# Design review: a minibinder for the bacterial beta sliding clamp

The target was the bacterial beta sliding clamp, the ring-shaped protein that holds DNA polymerase on DNA during replication.

Target sequence: MKFTASSADLLEALNTVKGAVPSKSTMPILECILFERDGDTLRLSATDLEISIIQTVPVQFEKNGTPESTPIAVPAQRLIDTLRALPDLPIEFAADSDFEIRMDTDQGHYKMVGHDGSDYPELPELEEQHEINVEGGLLGRSIDKTAFAVSQDALRPAMMGVYFQVSEEETSVVATDGHRLVKLTLPELRADTSADFIVPEKATKLAGRIVEDDEICTVRVDDSHVSFEFGESRVLARLIDETYPNYQSVIPDGNDRNLVVNREDMLNAVKRVGLYSSSMTNQIRLDITADTVTISAEDVERSSEAEETIHCDYDNEPMEIGFNSEYLTEVLSNVECDEVVFELSSPNRAGIVLPREGADDEDILMLIMPVMLNTYA

The site was built largely from loops, including those bearing G178 and H179, P245 and N246, N348 and R349, and the stretch from M369 to N374. Helices added M159 and V250, among others, and strands supplied T176, L181 and L367.

Starting binder sequence: MLSDDDYNLFDVEVYEDDDGKYKVIVKDPDGEEDVKYFDNESDAWFFLYFVGGNQRYRLFIHR

Co-folded model of the target and the binder:
Amino acid sequence: MKFTASSADLLEALNTVKGAVPSKSTMPILECILFERDGDTLRLSATDLEISIIQTVPVQFEKNGTPESTPIAVPAQRLIDTLRALPDLPIEFAADSDFEIRMDTDQGHYKMVGHDGSDYPELPELEEQHEINVEGGLLGRSIDKTAFAVSQDALRPAMMGVYFQVSEEETSVVATDGHRLVKLTLPELRADTSADFIVPEKATKLAGRIVEDDEICTVRVDDSHVSFEFGESRVLARLIDETYPNYQSVIPDGNDRNLVVNREDMLNAVKRVGLYSSSMTNQIRLDITADTVTISAEDVERSSEAEETIHCDYDNEPMEIGFNSEYLTEVLSNVECDEVVFELSSPNRAGIVLPREGADDEDILMLIMPVMLNTYA
Amino acid sequence: MLSDDDYNLFDVEVYEDDDGKYKVIVKDPDGEEDVKYFDNESDAWFFLYFVGGNQRYRLFIHR
């Protein structure tokens, strides 16, 4: 295999696929990036056997028709470190039948040993797939608003990913860890047929990091895999083969106490007061009245406490309710708005957190479970 | 036999009917009841996972 490429263009493509290179592996070839010729372009691939990233990059292959197009697996770390230390300049790349790799520049040459690319694992092919087209900016924001809420509990694997429910009328994107839940509804994202699937957290974050706002992403899904295709990039992942729980069952429909606050005022107060909460519970207390909410915390073991009062608009009888400060901080950080509404019913039941003024192109609902005050205050 | 912490418990009763559906009664420490119905066992247990992860409860299962 022989080609000429910009070192900067090659590095950019390698940085895209390196997200799928495992940091440690029992299979040394997985610590490599696969180089394959695809017509007049170079195809780069990396995989950890669950997630794969494929990137094509235009390069200048030799014109004389010599078919030195044997795939080569190239040591990822050495190659990336070499290119990162170089200025942007032309590189002549060559790999021989012994898998020796030579790179030549006007400043020097570099030599390393790769692996036979034919030993690299084959990527799965999707069969009987559904196709969904989405703007990259919308996909990226959808991931950013939901993925924070996925579970890290391996005993409940369905919740370790982001749940997509695509229909002819809308798409819902859901994540939960049993303490919080996020449901994002996208009325403008539709498909010809219904499909639902659970995408692993790492795959969503890799796709969200790679996708450009102004690109169209083609999402392809079958019974076992999902593929995110955008521009010159593709992220392929194994789906979580579980049934997602009936999350609707935990969303209350009768909360009649409405607390309206400035989002940043509440967020910053919760952050500051939360520094003084017990490290065992992270518990904070909200004392809600018609026009003020008082946020307080104490840590009896450290003889420390904090209290702040902010303005609110609250339409019901005074109430006291406890939350985990870290969970509430994350909810407030990820609901993008000037004012938030807390829809509450009692100190023992789930609260709903919504933007006061919704957007036309999305609806977001966040649920947070309270913490009982009398046991942990 | 119960500690002081046990007075702040939810009581949860689970009934399976003849059709294989589930009725779950949640009684909070103030004595207020909420009744939920589920078409299958796994949905009932997911609901209880949320209750158990955030609230302390005693569970009573009836056949």

In this 63-residue design, the helix presented D43, F46, Y49, F50 and N54 to the clamp, while strands and loops made further contacts. All residues numbered above 63 belong to the target. Every structure and outcome described here was predicted by a model, with no experimental testing.

## 1. D34A/F38Y/Y49W

With D34A/F38Y/Y49W, predicted affinity fell sharply, and the starting design remained the current lead. On the binder's third strand, D34 had formed a salt bridge with target R349 and F38 had rested on S249, while helix residue Y49 had lain against R156, M159 and G178. The mutant could not be placed reliably on the clamp. Lost charge pairing or the bulk of tryptophan may have contributed, but the mutations could not be judged separately.

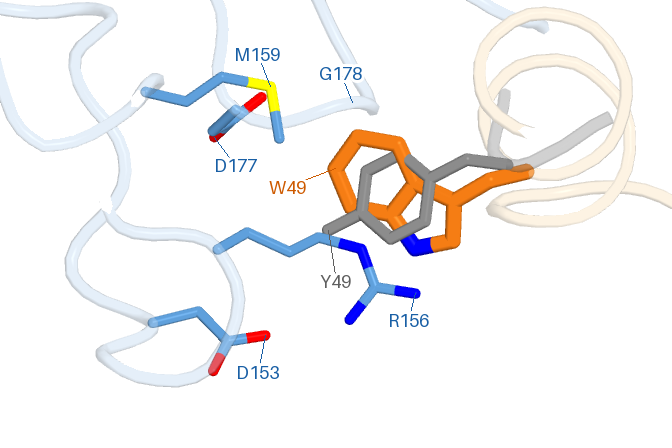
Y49W is shown with the old side chain in gray, the new one in orange, and target residues including R156, M159 and G178 in blue. These views use one predicted model apiece and draw its polar contacts as dashes; only those that persist from model to model count as bonds in the text.

## 2. F46H

F46H lowered predicted affinity and was dropped. From the binder's helix, the phenylalanine had nestled among target P245, N246, Y247 and V250; with histidine, no dependable binding arrangement emerged. A smaller, more polar ring was probably a poorer partner for the proline and valine in this patch.

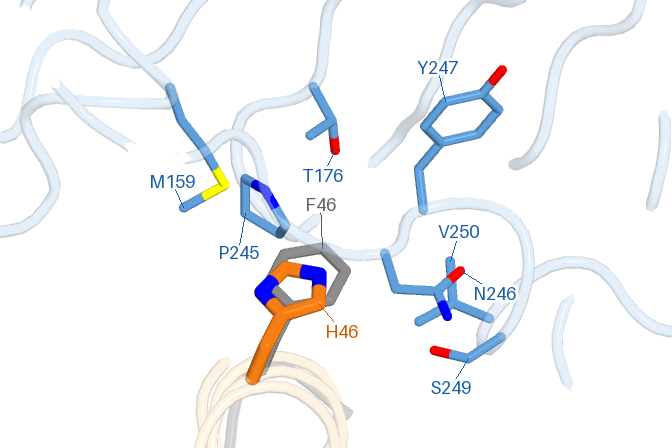
F46H is shown beside target P245, N246, Y247 and V250.

## 3. N8Y/F46E/F50W

The mutant N8Y/F46E/F50W suffered a large fall in predicted affinity and was discarded. Binder loop residue N8 had touched target M372, F46 had covered the P245 patch, and F50 had reached from the helix to G178, V250 and M369. The mutant's position on the clamp was uncertain. Burying a glutamate was a plausible cost, consistent with F46H, although either enlarged side chain could also have interfered.

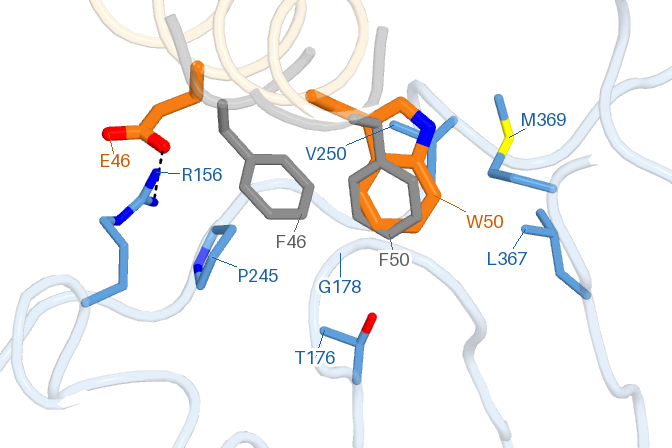
F50W and F46E appear with target G178, P245, V250 and M369.

## 4. N8V

N8V left predicted affinity about the same, so the starting design stayed in place. The binder's asparagine had leaned on target M372, whereas valine only grazed it. Making this loop residue nonpolar did not produce closer packing with the methionine.

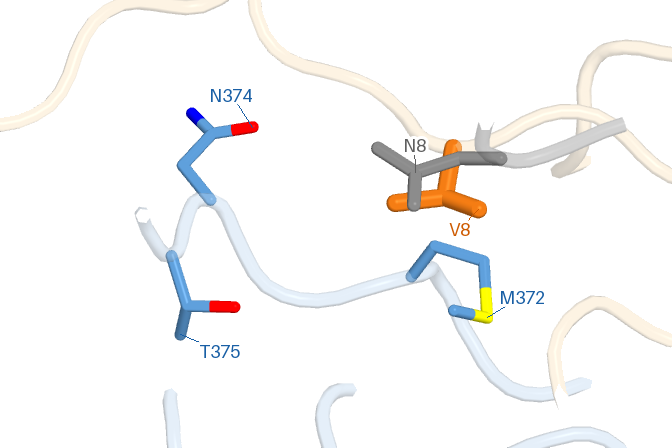
N8V is drawn near target M372, N374 and T375.

## 5. G53V

G53V raised predicted affinity, and this mutant became the current lead. Glycine in the binder's helix had scarcely reached target H179, but valine packed against G178 and H179, probably filling space left empty before. Elsewhere, binder D28 exchanged its salt bridge with R349 for packing and a hydrogen bond with N348, and D34 settled against R349. Those shifts may also have contributed.

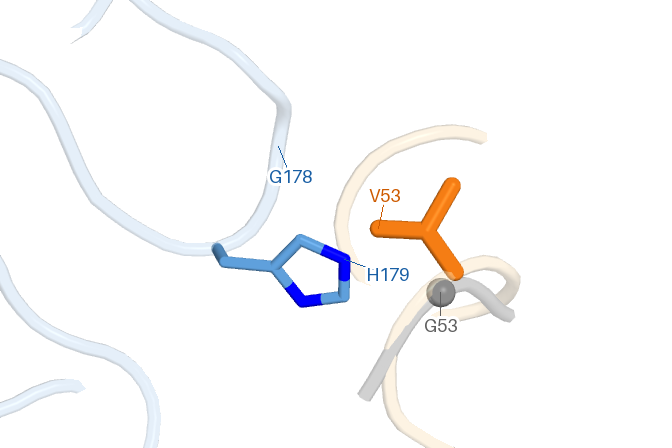
G53V is shown with target G178 and H179.

## 6. N8F

After N8F, predicted affinity was essentially unchanged, and the mutation was not kept. In the current lead, binder N8 had no consistent contact with the clamp. Phenylalanine did lie against target M372, normally a favorable pairing, but the added contact brought no evident benefit.

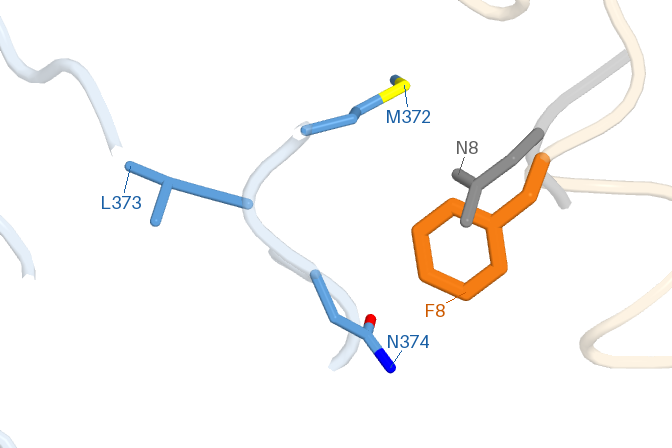
N8F appears beside target M372, L373 and N374.

## 7. N54S

Shortening a helix side chain through N54S made predicted affinity fall, so asparagine stayed. Binder N54 had hydrogen-bonded to the target's G178 backbone and to H179, while packing against H179 and M369. Serine retained only the M369 contact, and binder D28 stopped packing against N348. The hydroxyl was probably too close to the helix to reach the amide's partners.

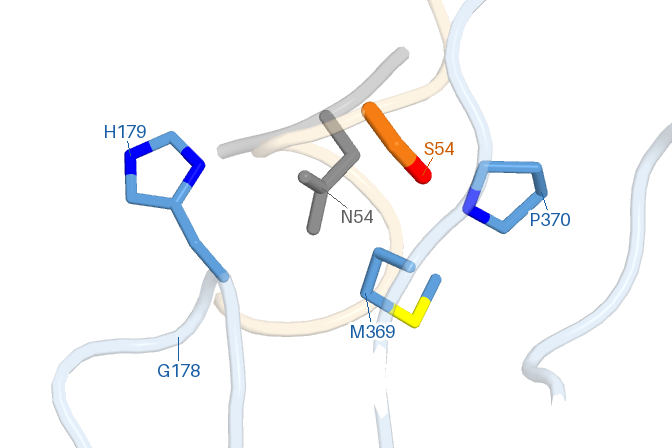
N54S is drawn with target G178, H179, M369 and P370.

## 8. Q55F

With Q55F, predicted affinity rose, and the current lead became G53V/Q55F. The glutamine, in the loop just beyond the binder's helix, had hydrogen-bonded to the target backbone in the starting design, but by now only brushed P370 and M372. Phenylalanine spread across N348, M369, P370 and M372, a surface whose methionines and proline likely suited a broad hydrophobic ring. Binder Y49 also gained packing against G178, as did F50 against T176.

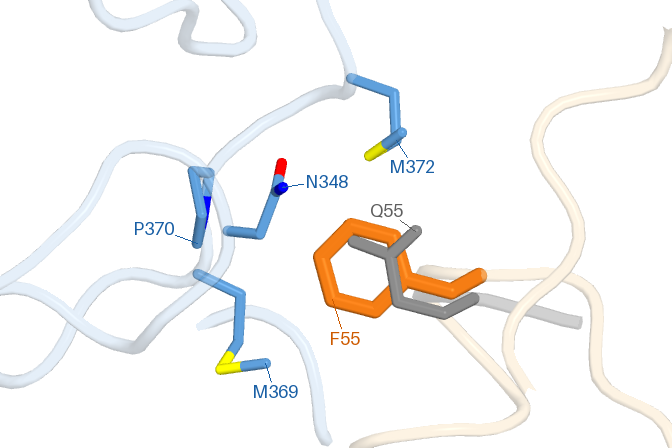
Q55F is shown among target N348, M369, P370 and M372.

## 9. D43P

D43P made little difference to predicted affinity and was not adopted. The aspartate in the binder's helix had packed against target N246 and hydrogen-bonded to it. Proline kept the packing and formed a backbone hydrogen bond to S249. Binder F46 gained contact with Y247, but the D34 salt bridge and the newly gained Y49 and F50 packing disappeared. These changes may have roughly cancelled.

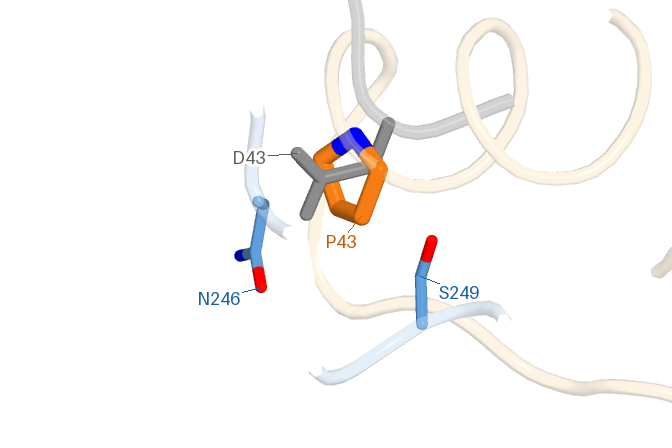
D43P appears with target N246 and S249.

## 10. N54Q

N54Q brought a fall in predicted affinity and was rejected. Glutamine preserved the hydrogen bond to target H179 and the packing against M369, but bonded to the backbone of P370 in place of G178. Binder F55 also lost contact with M369. Since shorter serine and longer glutamine each gave up the G178 bond, asparagine's reach appeared to matter.

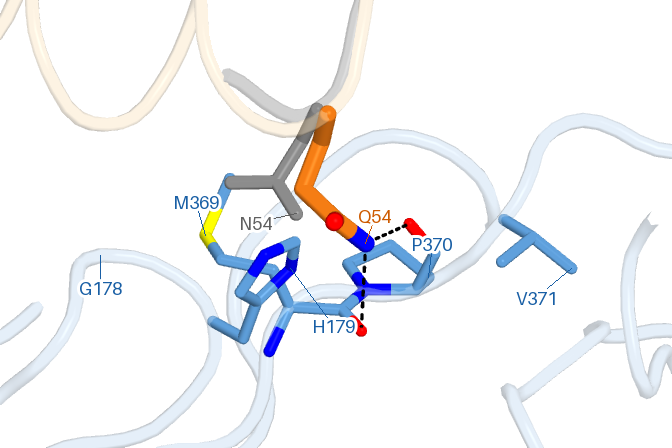
N54Q is drawn beside target G178, H179, M369 and P370.

## 11. N8D

For N8D, predicted affinity held roughly steady, and the current lead was retained. Binder N8 had here packed against target M372 and hydrogen-bonded to N374, whereas aspartate merely skimmed M372. The lost interactions apparently contributed little.

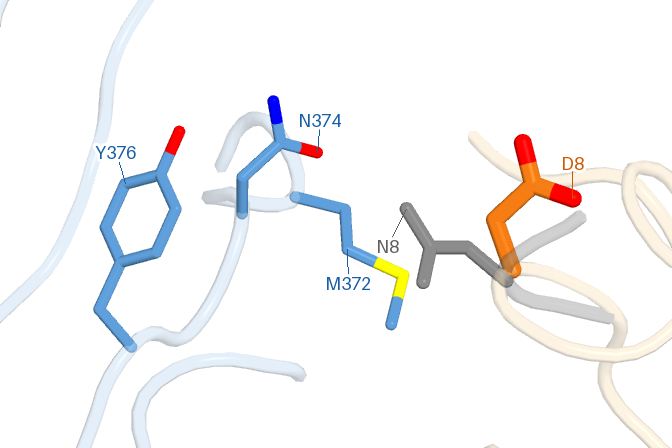
N8D is shown near target M372, N374 and Y376.

## 12. D34E/Y49D/H62Y

The combination D34E/Y49D/H62Y lowered predicted affinity and was set aside. Binder E34 still touched target R349 but lacked the salt bridge. Y49 had hydrogen-bonded to D153 and packed against R156, M159 and G178; aspartate replaced all this with a salt bridge to R156. Position 62, on the binder's fourth strand, made no lasting contact in either form.

Binder K36 gained a hydrogen bond to the S249 backbone, while F50 lost contact with T176. Removing the tyrosine ring was a plausible cause of the fall, though this mutant did not isolate it.

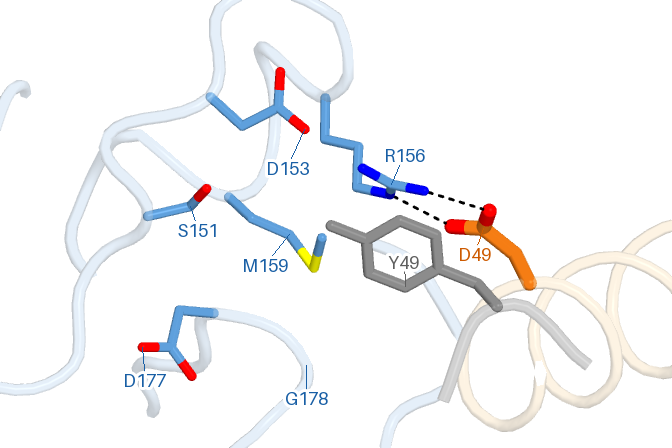
Y49D appears with target D153, R156, M159 and G178.

## 13. Y7P/E32D/D34N

Y7P/E32D/D34N produced a rise in predicted affinity, and all three mutations joined the current lead. In the binder's loop, proline lightly touched target M372, where tyrosine had made no stable contact. On the third strand, E32 had hardly reached target R349, but D32 formed a salt bridge with it. N34 kept the packing against R349 while giving up its own charge pairing.

The arginine's acidic partner had thus moved along the strand, possibly into better geometry. Binder D43 also gained packing against S249, and N54 against H179. No single mutation could be credited.

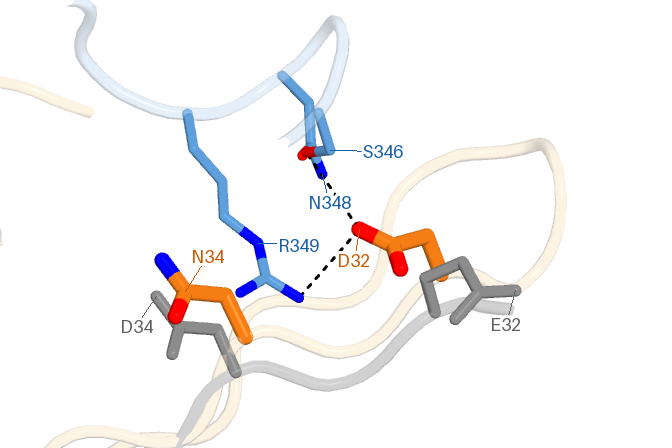
E32D and D34N are drawn with target S346, N348 and R349.

## 14. N8D

Repeated on the new lead, N8D again left predicted affinity about level and was not carried forward. Binder N8 had only glancing contacts with target M372, L373 and N374, and aspartate kept just the light touch on M372. This fitted the tolerance already seen with valine and phenylalanine.

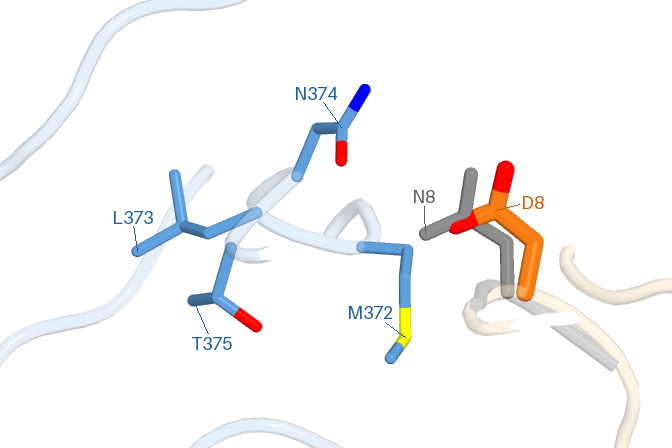
N8D is shown beside target M372, L373 and N374.

## 15. Y49D

When Y49D was made alone, predicted affinity fell, so tyrosine was kept. The binder again traded packing against target R156, M159 and G178 for a salt bridge to R156, and F50 again lost contact with T176. Charge pairing, which carries a cost in shedding water, apparently could not replace the surface covered by the ring.

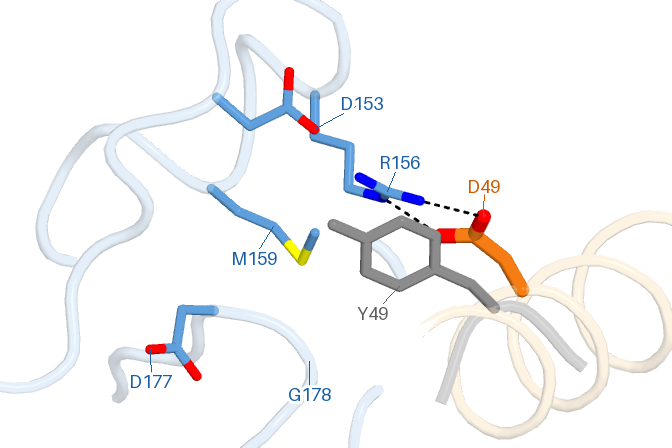
Y49D is drawn among target D153, R156, M159 and G178.

## The final design

The best design was mutant 13, which carried Y7P/E32D/D34N/G53V/Q55F relative to the start. Its predicted affinity was far higher than that of the starting design, and its interface was modelled with confidence.

Final binder sequence: MLSDDDPNLFDVEVYEDDDGKYKVIVKDPDGDENVKYFDNESDAWFFLYFVGVNFRYRLFIHR

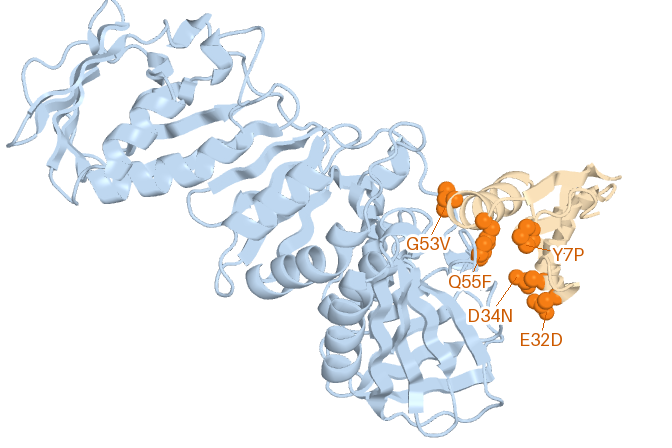
The whole final complex is shown with the target in pale blue, the binder in pale orange, and side chains that differ from the start as orange spheres.

## What the clamp wanted from a binder

The predictions favored a largely hydrophobic helix face. Binder F46 covered the target's P245 and V250 patch, Y49 lay across R156, M159 and G178, and F50 sat among T176, G178, L181, V250, L367 and M369, although F50 was never varied alone. The clearest gains came from valine at binder position 53, against G178 and H179, and phenylalanine at 55, against the methionine-rich loop.

Among polar contacts, the predictions favored asparagine at binder position 54, bonded to the target's G178 backbone and H179. They also favored D32 with N34 beside target R349, though only as a set with P7. Binder position 8 tolerated varied side chains without benefit, and position 43 accepted proline. The changes to avoid were a more polar residue at 46, aspartate in place of the ring at 49, and a shorter or longer side chain at 54.